The site on this target posed a problem of mixed chemistry: exposed aromatic rings lay close to acidic side chains, so a binder had to cover nonpolar surface without stranding charged groups away from water. The target was an HTH arsR-type domain-containing protein from unclassified Bacillota, possibly one domain of a longer chain, and the binder was a nanobody of 118 residues.

Target sequence: MELEPWEYFAFRLLGNPARFQMLRALKQTPMTSREMAKNLELHLGAVSRDVSNMQDAGLLNIEFYNGCRRYSVNEQSLQILARHILDLCQESGET

Starting nanobody: QVQLVEYGGGSVQAGGYLRLSCVASGSSISIYGVGWYRQAPGKERELVASIFRNGFTHYADSVKGRFTISRDNAKNTVYLQMNSLKPEDTAVYYCAAFRFTNGPEYYWGQGTQVTVSS

The two are predicted to dock like this:
């Protein structure tokens, strides 16, 4: 069973410590790229690239707050990815 | 909305090669991820290869090492180079463009026939 293209991309992105750290921070509150870079002590250029890639993979939503673009976690996408992992655990040759 | 047309299909002998083009209009392909899919008679459509804006690619196991997806944003086109073709590669090939807005959005071409004879 093939996954959707964005699901393959999303799994690849999740395997990076800095990107996972960004997702944890965004679960607490939506942030701009600049806020994430400051709060996580990461280089803004790298954060901006990671955010763009995570958005392309469907991992982030965009919100507008006080006229600023803020990112938040797309929880539905994470649940879809988790379901694929759980489906692997349930796959048995007997059914 | 982006509109896609596939070119480059045809008939070829096993071991041969073809290059498919997916030409976009109405919007720039540069804002989309792109996938090539195929559907053989009596089978379900399957993902063959995909490419994202950052250059990340994925290939189905059945084509890995033989097919190459590439993107030329200046020509608004995505390619599928198909080498070492086999009869089992016979199918209608479709390109699809996708991006996230309120969930994934997909835009499909109408398909191009590839026939590989032994």
């Amino acid at each position: 069973m093939e996954l959707e293209p964005w699901e393959y991309f999303a799994f690849r992105l999740l395997g990076n410590p800095a990107r996972f750290q960004m997702l944890r921070a965004l679960k607490q509150t939506p942030m701009t790229s600049r806020e994430m870079a400051k709060n996580l002590e990461l280089h803004l250029g790298a954060v901006s690239r990671d955010v763009s890639n995570m958005q392309d993979a469907g991992l982030l939503n965009i919100e507008f707050y006080n006229g600023c673009r803020r990112y938040s976690v797309n929880e539905q996408s994470l649940q879809i990815l988790a379901r694929h992992i759980l489906d692997l655990c349930q796959e048995s040759g007997e059914t | 909305q982006v509109q896609l047309v596939e070119y480059g299909g045809g008939s070829v002998q096993a071991g041969g090669y073809l290059r498919l083009s997916c030409v976009a209009s109405g919007s720039s392909i540069s804002i989309y991820g792109v996938g090539w899919y195929r559907q053989a008679p009596g089978k379900e459509r399957e993902l063959v290869a995909s490419i994202f804006r950052n250059g990340f690619t994925h290939y189905a196991d059945s084509v890995k090492g033989r097919f190459t997806i590439s993107r030329d944003n200046a020509k608004n086109t995505v390619y599928l180079q198909m080498n070492s073709l086999k009869p089992e590669d016979t199918a209608v090939y479709y390109c699809a463009a996708f991006r996230f807005t309120n969930g994934p959005e997909y835009y499909w071409g109408q398909g191009t026939q590839v026939t590989v004879s032994s």

Residues were numbered sequentially along each chain, not by an antibody scheme. All structures and verdicts on binding were computed, not measured.

In the starting model, the nanobody's framework and its CDR2 and CDR3 loops faced two stretches of the target, one from E4 to R12 and one from S52 to G58, both largely helical. Each variant carried one replacement and was compared with the reference, the best design up to that point.

## Variant 1: R53H

Binder R53, in CDR2, formed a salt bridge with target D56 and a hydrogen bond to target S52. With histidine there, predicted affinity was lower. No reliable pose emerged, but histidine is shorter and mostly uncharged, so it probably could not sustain the ion pair.

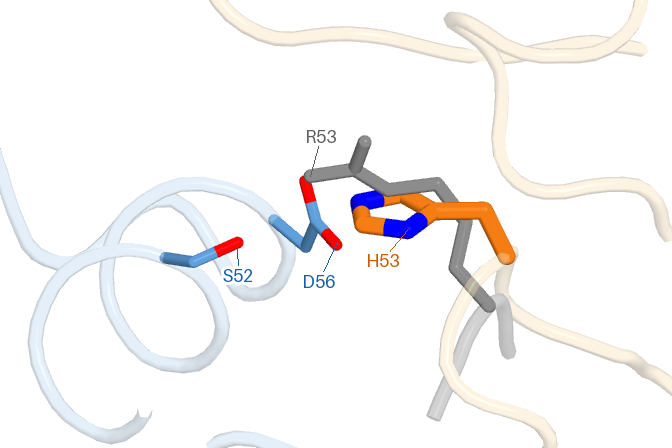
R53H beside target S52 and D56, with the old side chain in gray, the new one in orange and target residues in blue. The close-ups each come from a single predicted structure, whose polar contacts are dashed; the text goes by what most predictions agree on, which may be fewer bonds.

## Variant 2: N54G

The next CDR2 residue, N54, rested against target F9 and N53. Removing its side chain left predicted binding about the same, and the reference was kept. Glycine only grazed target N53, which suggested that the asparagine's packing had brought little net benefit.

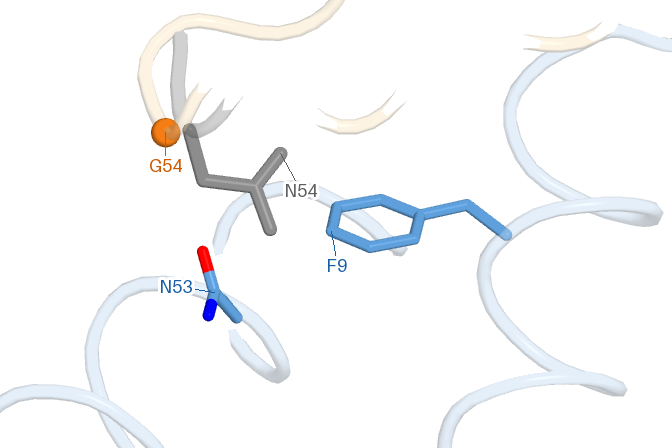
N54G with target F9 and N53.

## Variant 3: Y106N

In CDR3, Y106 made a hydrogen bond to target E4. The asparagine variant was expected to be a weaker binder and could not be placed with confidence. An amide can also donate hydrogen bonds, but on so short a side chain it may have fallen short of the glutamate.

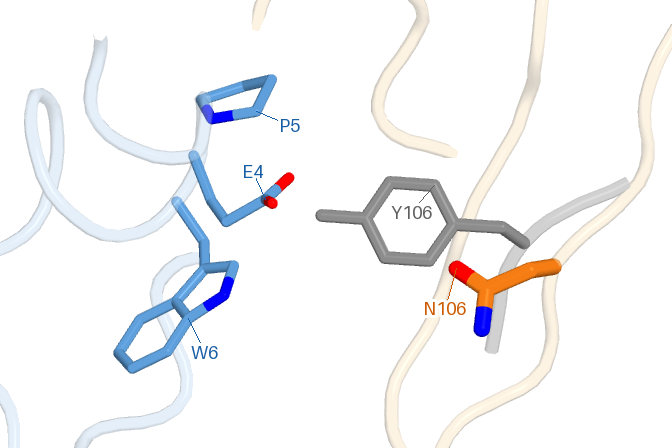
Y106N with target E4, P5 and W6.

## Variant 4: H58D

Binder H58, in CDR2, lay against the ring of target Y8. Aspartate was predicted to destabilize the complex severely. Without a trustworthy pose the cause could only be inferred: the replacement removed a ring and brought negative charge toward the target's acidic N-terminal segment.

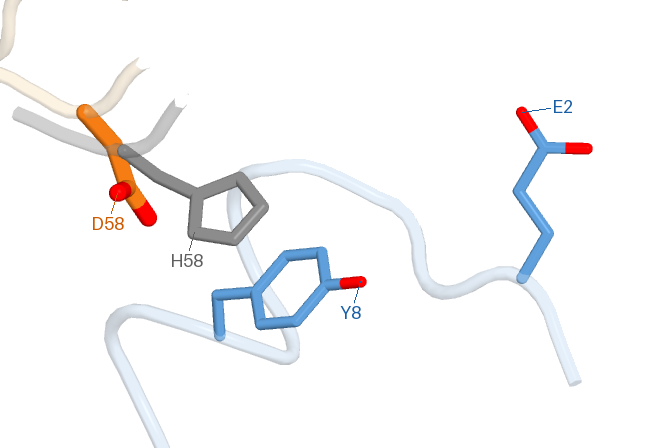
H58D with target E2 and Y8.

## Variant 5: F100V

The CDR3 residue F100 covered target W6, A57 and G58. Replacing it with valine was predicted to diminish binding, and the model settled on no dependable arrangement. Valine is also hydrophobic, but it likely lacked the reach and flat face needed to span this patch.

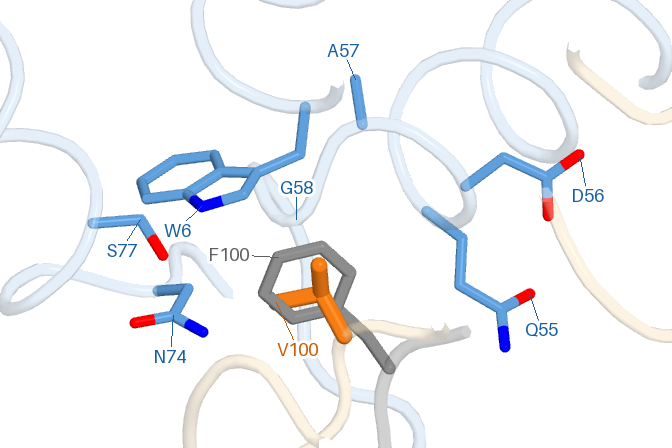
F100V with target W6, A57, G58 and neighboring residues.

## Variant 6: F52W

Binder F52, in CDR2, sat among target P5, W6, F9 and D56. The tryptophan variant proved inferior by the score. Its binding mode was uncertain, though a larger, rigid ring system may have crowded a position already bordered by several target residues.

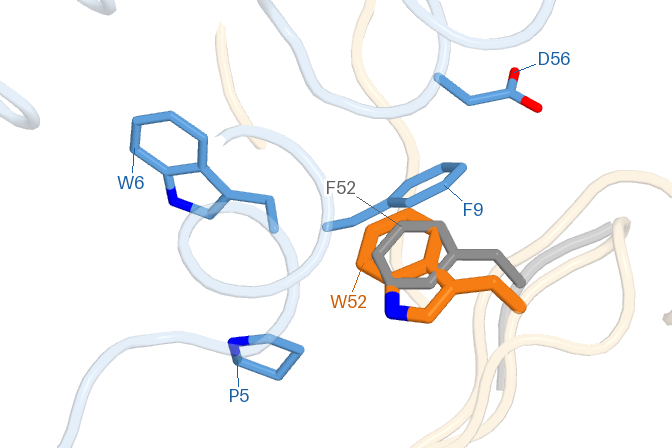
F52W with target P5, W6, F9 and D56.

## Variant 7: N54S

Binder N54, still packed against target F9 and N53, was changed to serine. Predicted affinity rose, and N54S entered the reference. Serine touched both target residues only lightly. The contacts did not explain the gain, especially as glycine had also lightened them without benefit.

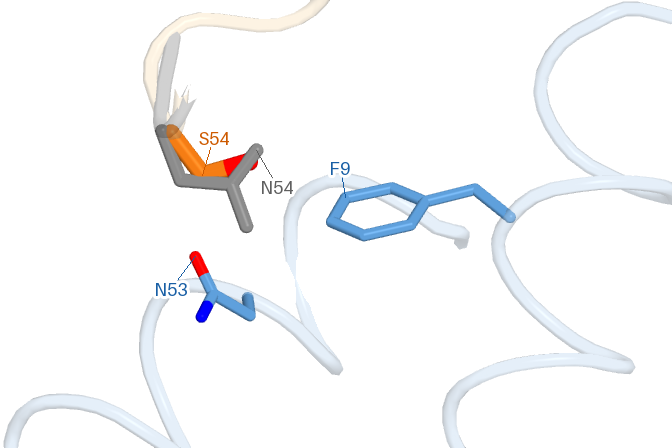
N54S with target F9 and N53.

## Variant 8: F52Q

Here the ring of binder F52, which contacted target P5, W6, F9 and D56, gave way to a polar amide. The replacement was predicted to stabilize the complex and was carried forward alongside N54S. Glutamine kept the packing on target F9 and formed a hydrogen bond to the backbone of target P5. Satisfying a main-chain polar group with a slimmer side chain apparently outweighed the lost ring contacts.

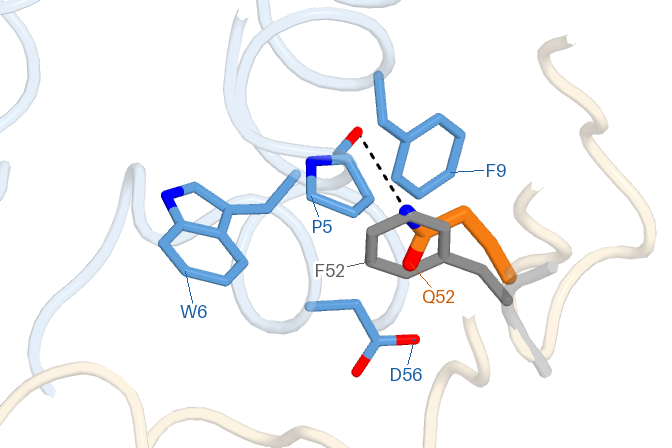
F52Q with target P5, W6, F9 and D56.

## Variant 9: F100H

In the new reference, binder F100 touched target W6, D56, A57 and G58. Histidine was roughly equal by the score, so phenylalanine stayed. The smaller ring retained contact with target W6 and G58 only. Read together with the valine result, this suggested that a flat ring mattered more here than hydrophobicity alone.

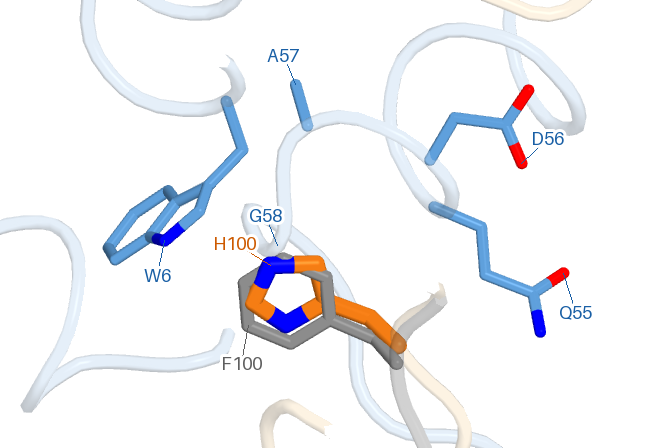
F100H with target W6 and the stretch from Q55 to G58.

## Variant 10: S54V

Binder S54 only brushed target F9 and N53. With valine in its place, the design was expected to bind more weakly. Valine packed on target F9 and D56, and its backbone made a hydrogen bond to that aspartate, but binder F56 lost contact with target Y8. A side chain branched at the beta carbon may have nudged CDR2 out of its preferred seating.

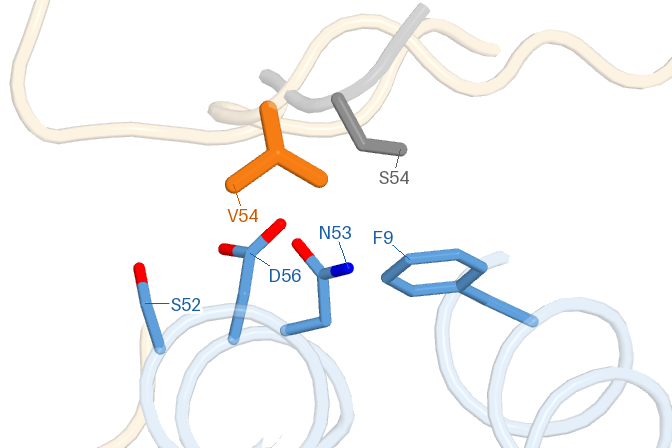
S54V with target F9, S52, N53 and D56.

## Variant 11: P104L

Binder P104, in CDR3, leaned on target W6. Leucine made no appreciable difference to predicted affinity and was not adopted. It packed on the same tryptophan, so either nonpolar side chain seemed adequate, and the rigidity of proline appeared dispensable.

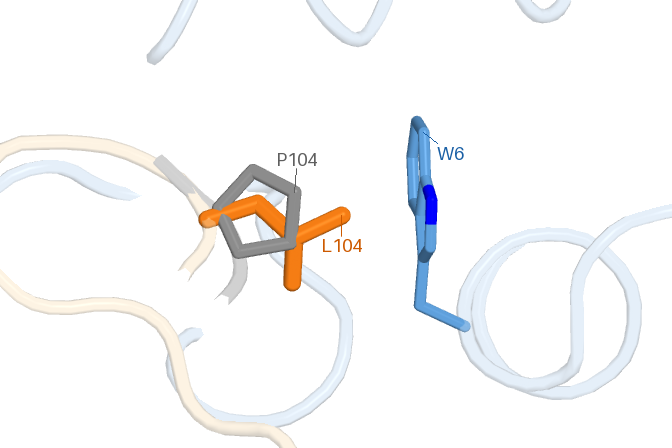
P104L with target W6.

## Variant 12: Y106R

By this stage, binder Y106 both hydrogen-bonded to target E4 and packed on target W6. Arginine was predicted to boost binding, and Y106R joined N54S and F52Q in the reference. The new side chain formed a salt bridge with E4 while still lying against W6. It probably had the reach that asparagine lacked, and it added a complementary charge that tyrosine could not offer.

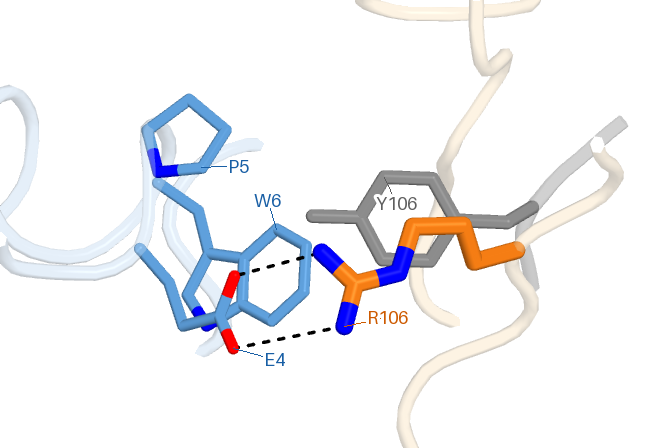
Y106R with target E4, P5 and W6.

## Variant 13: H58W

Binder H58 now made a hydrogen bond to target E2 as well as packing on target Y8. Predicted affinity was far lower with tryptophan, and no credible pose was obtained. Since aspartate had also fared badly, the position seemed to need a compact ring with suitably placed hydrogen-bonding atoms. An indole was perhaps too bulky.

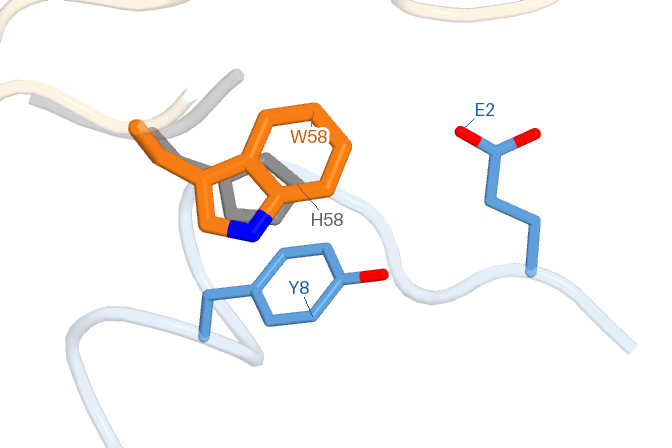
H58W with target E2 and Y8.

## Variant 14: S54N

This replacement returned binder S54, with its faint contacts to target F9 and N53, to the original asparagine. The expected binding strength hardly moved, and serine was retained. Asparagine again packed on both target residues. Serine's earlier advantage thus did not reappear once F52Q and Y106R were present, so it may have been marginal or dependent on the rest of the interface.

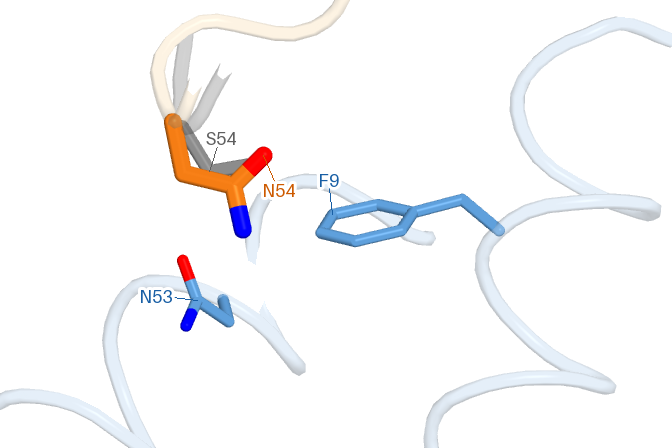
S54N with target F9 and N53.

## Variant 15: Q52K

Binder Q52 hydrogen-bonded to the backbone of target P5 and packed on target F9. The lysine variant was expected to be a much weaker binder, and its position on the target was left in doubt. Although target D56 was nearby, a charged amine was probably costly to strip of water among these rings, where a neutral amide or a phenyl group had been accommodated.

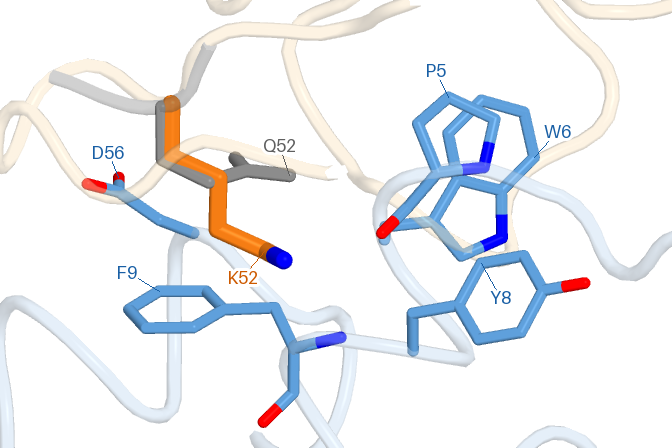
Q52K with target P5, W6, Y8, F9 and D56.

## Variant 16: R53N

Binder R53 still held its salt bridge to target D56 and its hydrogen bond to target S52. Asparagine was predicted to diminish binding sharply, and it yielded no convincing model of the complex. Like histidine, it offered hydrogen bonding without the length or full positive charge of arginine, which pointed to the salt bridge as an anchor.

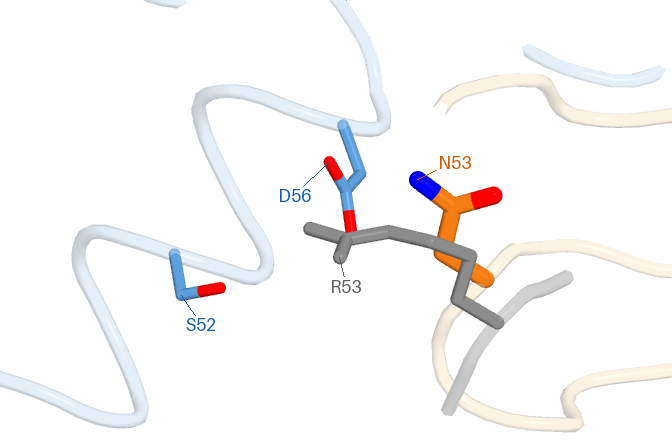
R53N with target S52 and D56.

## Variant 17: S54T

Threonine added a methyl group to binder S54, which had been in only light contact with target F9 and N53. The variant was inferior by the score. Yet threonine packed on and hydrogen-bonded to target N53 and D56, its backbone also bonded to the aspartate, and binder R53 gained packing there. As with valine, however, binder F56 came away from target Y8. The shared loss suggested that beta branching disturbed the loop at a cost that extra local contacts could not repay.

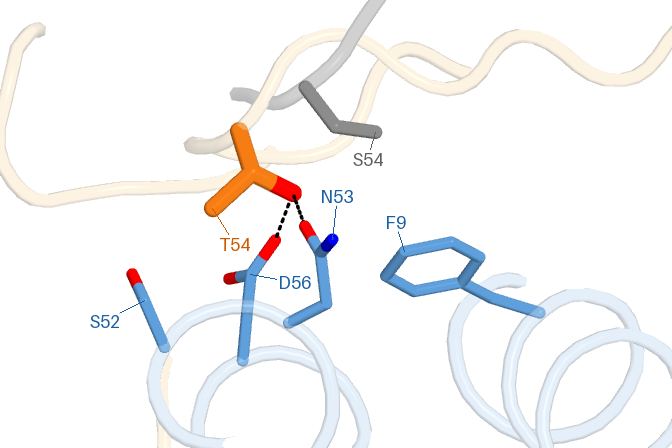
S54T with target F9, S52, N53 and D56.

## Variant 18: R106T

Binder R106 paired with target E4 and lay against target W6. Changing it to threonine was predicted to destabilize the complex greatly. Threonine reached only target P5, and the nanobody shifted. Binder S54 gained a hydrogen bond to target N53, while binder H58 and F98 met target R12 and F9, respectively. Meanwhile target P5 lost its packing against binder L47 and S50 and its backbone hydrogen bond to binder Q52. A long side chain reaching target E4 had probably helped to fix the whole binder's orientation.

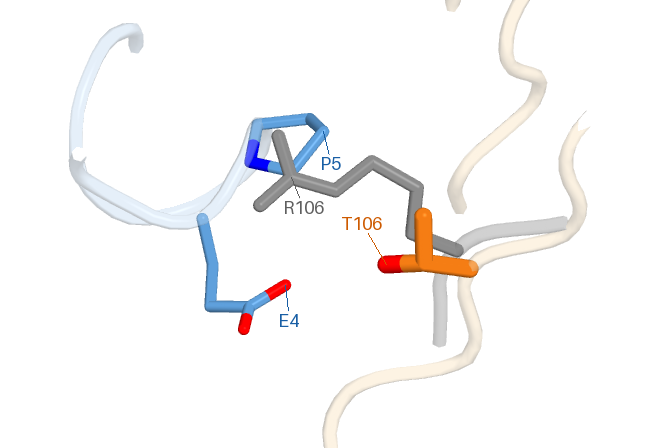
R106T with target E4 and P5.

## The preferences of this site

The best design overall was variant 12, carrying F52Q+N54S+Y106R. It was far superior to the starting nanobody by the score, although its predicted interface was only moderately confident.

Final nanobody: QVQLVEYGGGSVQAGGYLRLSCVASGSSISIYGVGWYRQAPGKERELVASIQRSGFTHYADSVKGRFTISRDNAKNTVYLQMNSLKPEDTAVYYCAAFRFTNGPERYWGQGTQVTVSS

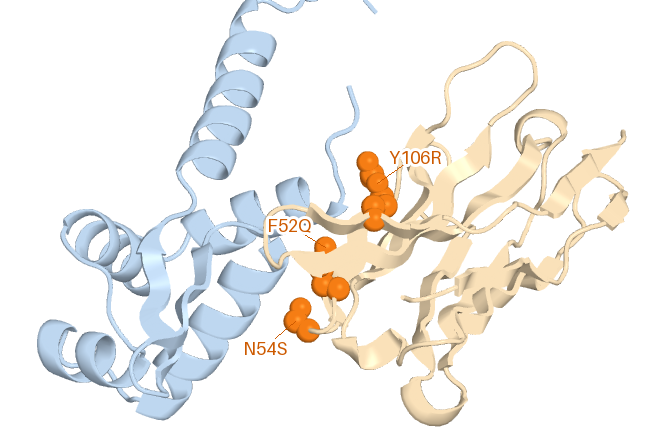
The whole final complex, with the target in pale blue, the binder in pale orange and the side chains that differ from the start as orange spheres.

The predictions favored a nonpolar core flanked by two salt bridges. In the core, binder L47, S50 and F98 packed around target P5, and binder F56 covered target Y8, F9 and R12, though none of these binder positions was varied. On the flanks, arginine was preferred at binder 53, facing target D56, and at binder 106, facing target E4. Shorter, neutral side chains lowered predicted affinity at both.

At binder 52, the models preferred a neutral glutamine that could bond to the backbone of target P5, and they penalized tryptophan and lysine. Binder 58 did best with histidine against target E2 and Y8, and poorly with aspartate or tryptophan. Over target W6, binder 100 favored a ring, either phenylalanine or histidine, over valine, while binder 104 accepted proline or leucine. Binder 54 tolerated serine, asparagine or glycine, but the predictions argued against beta-branched valine and threonine, even though they made more local contacts.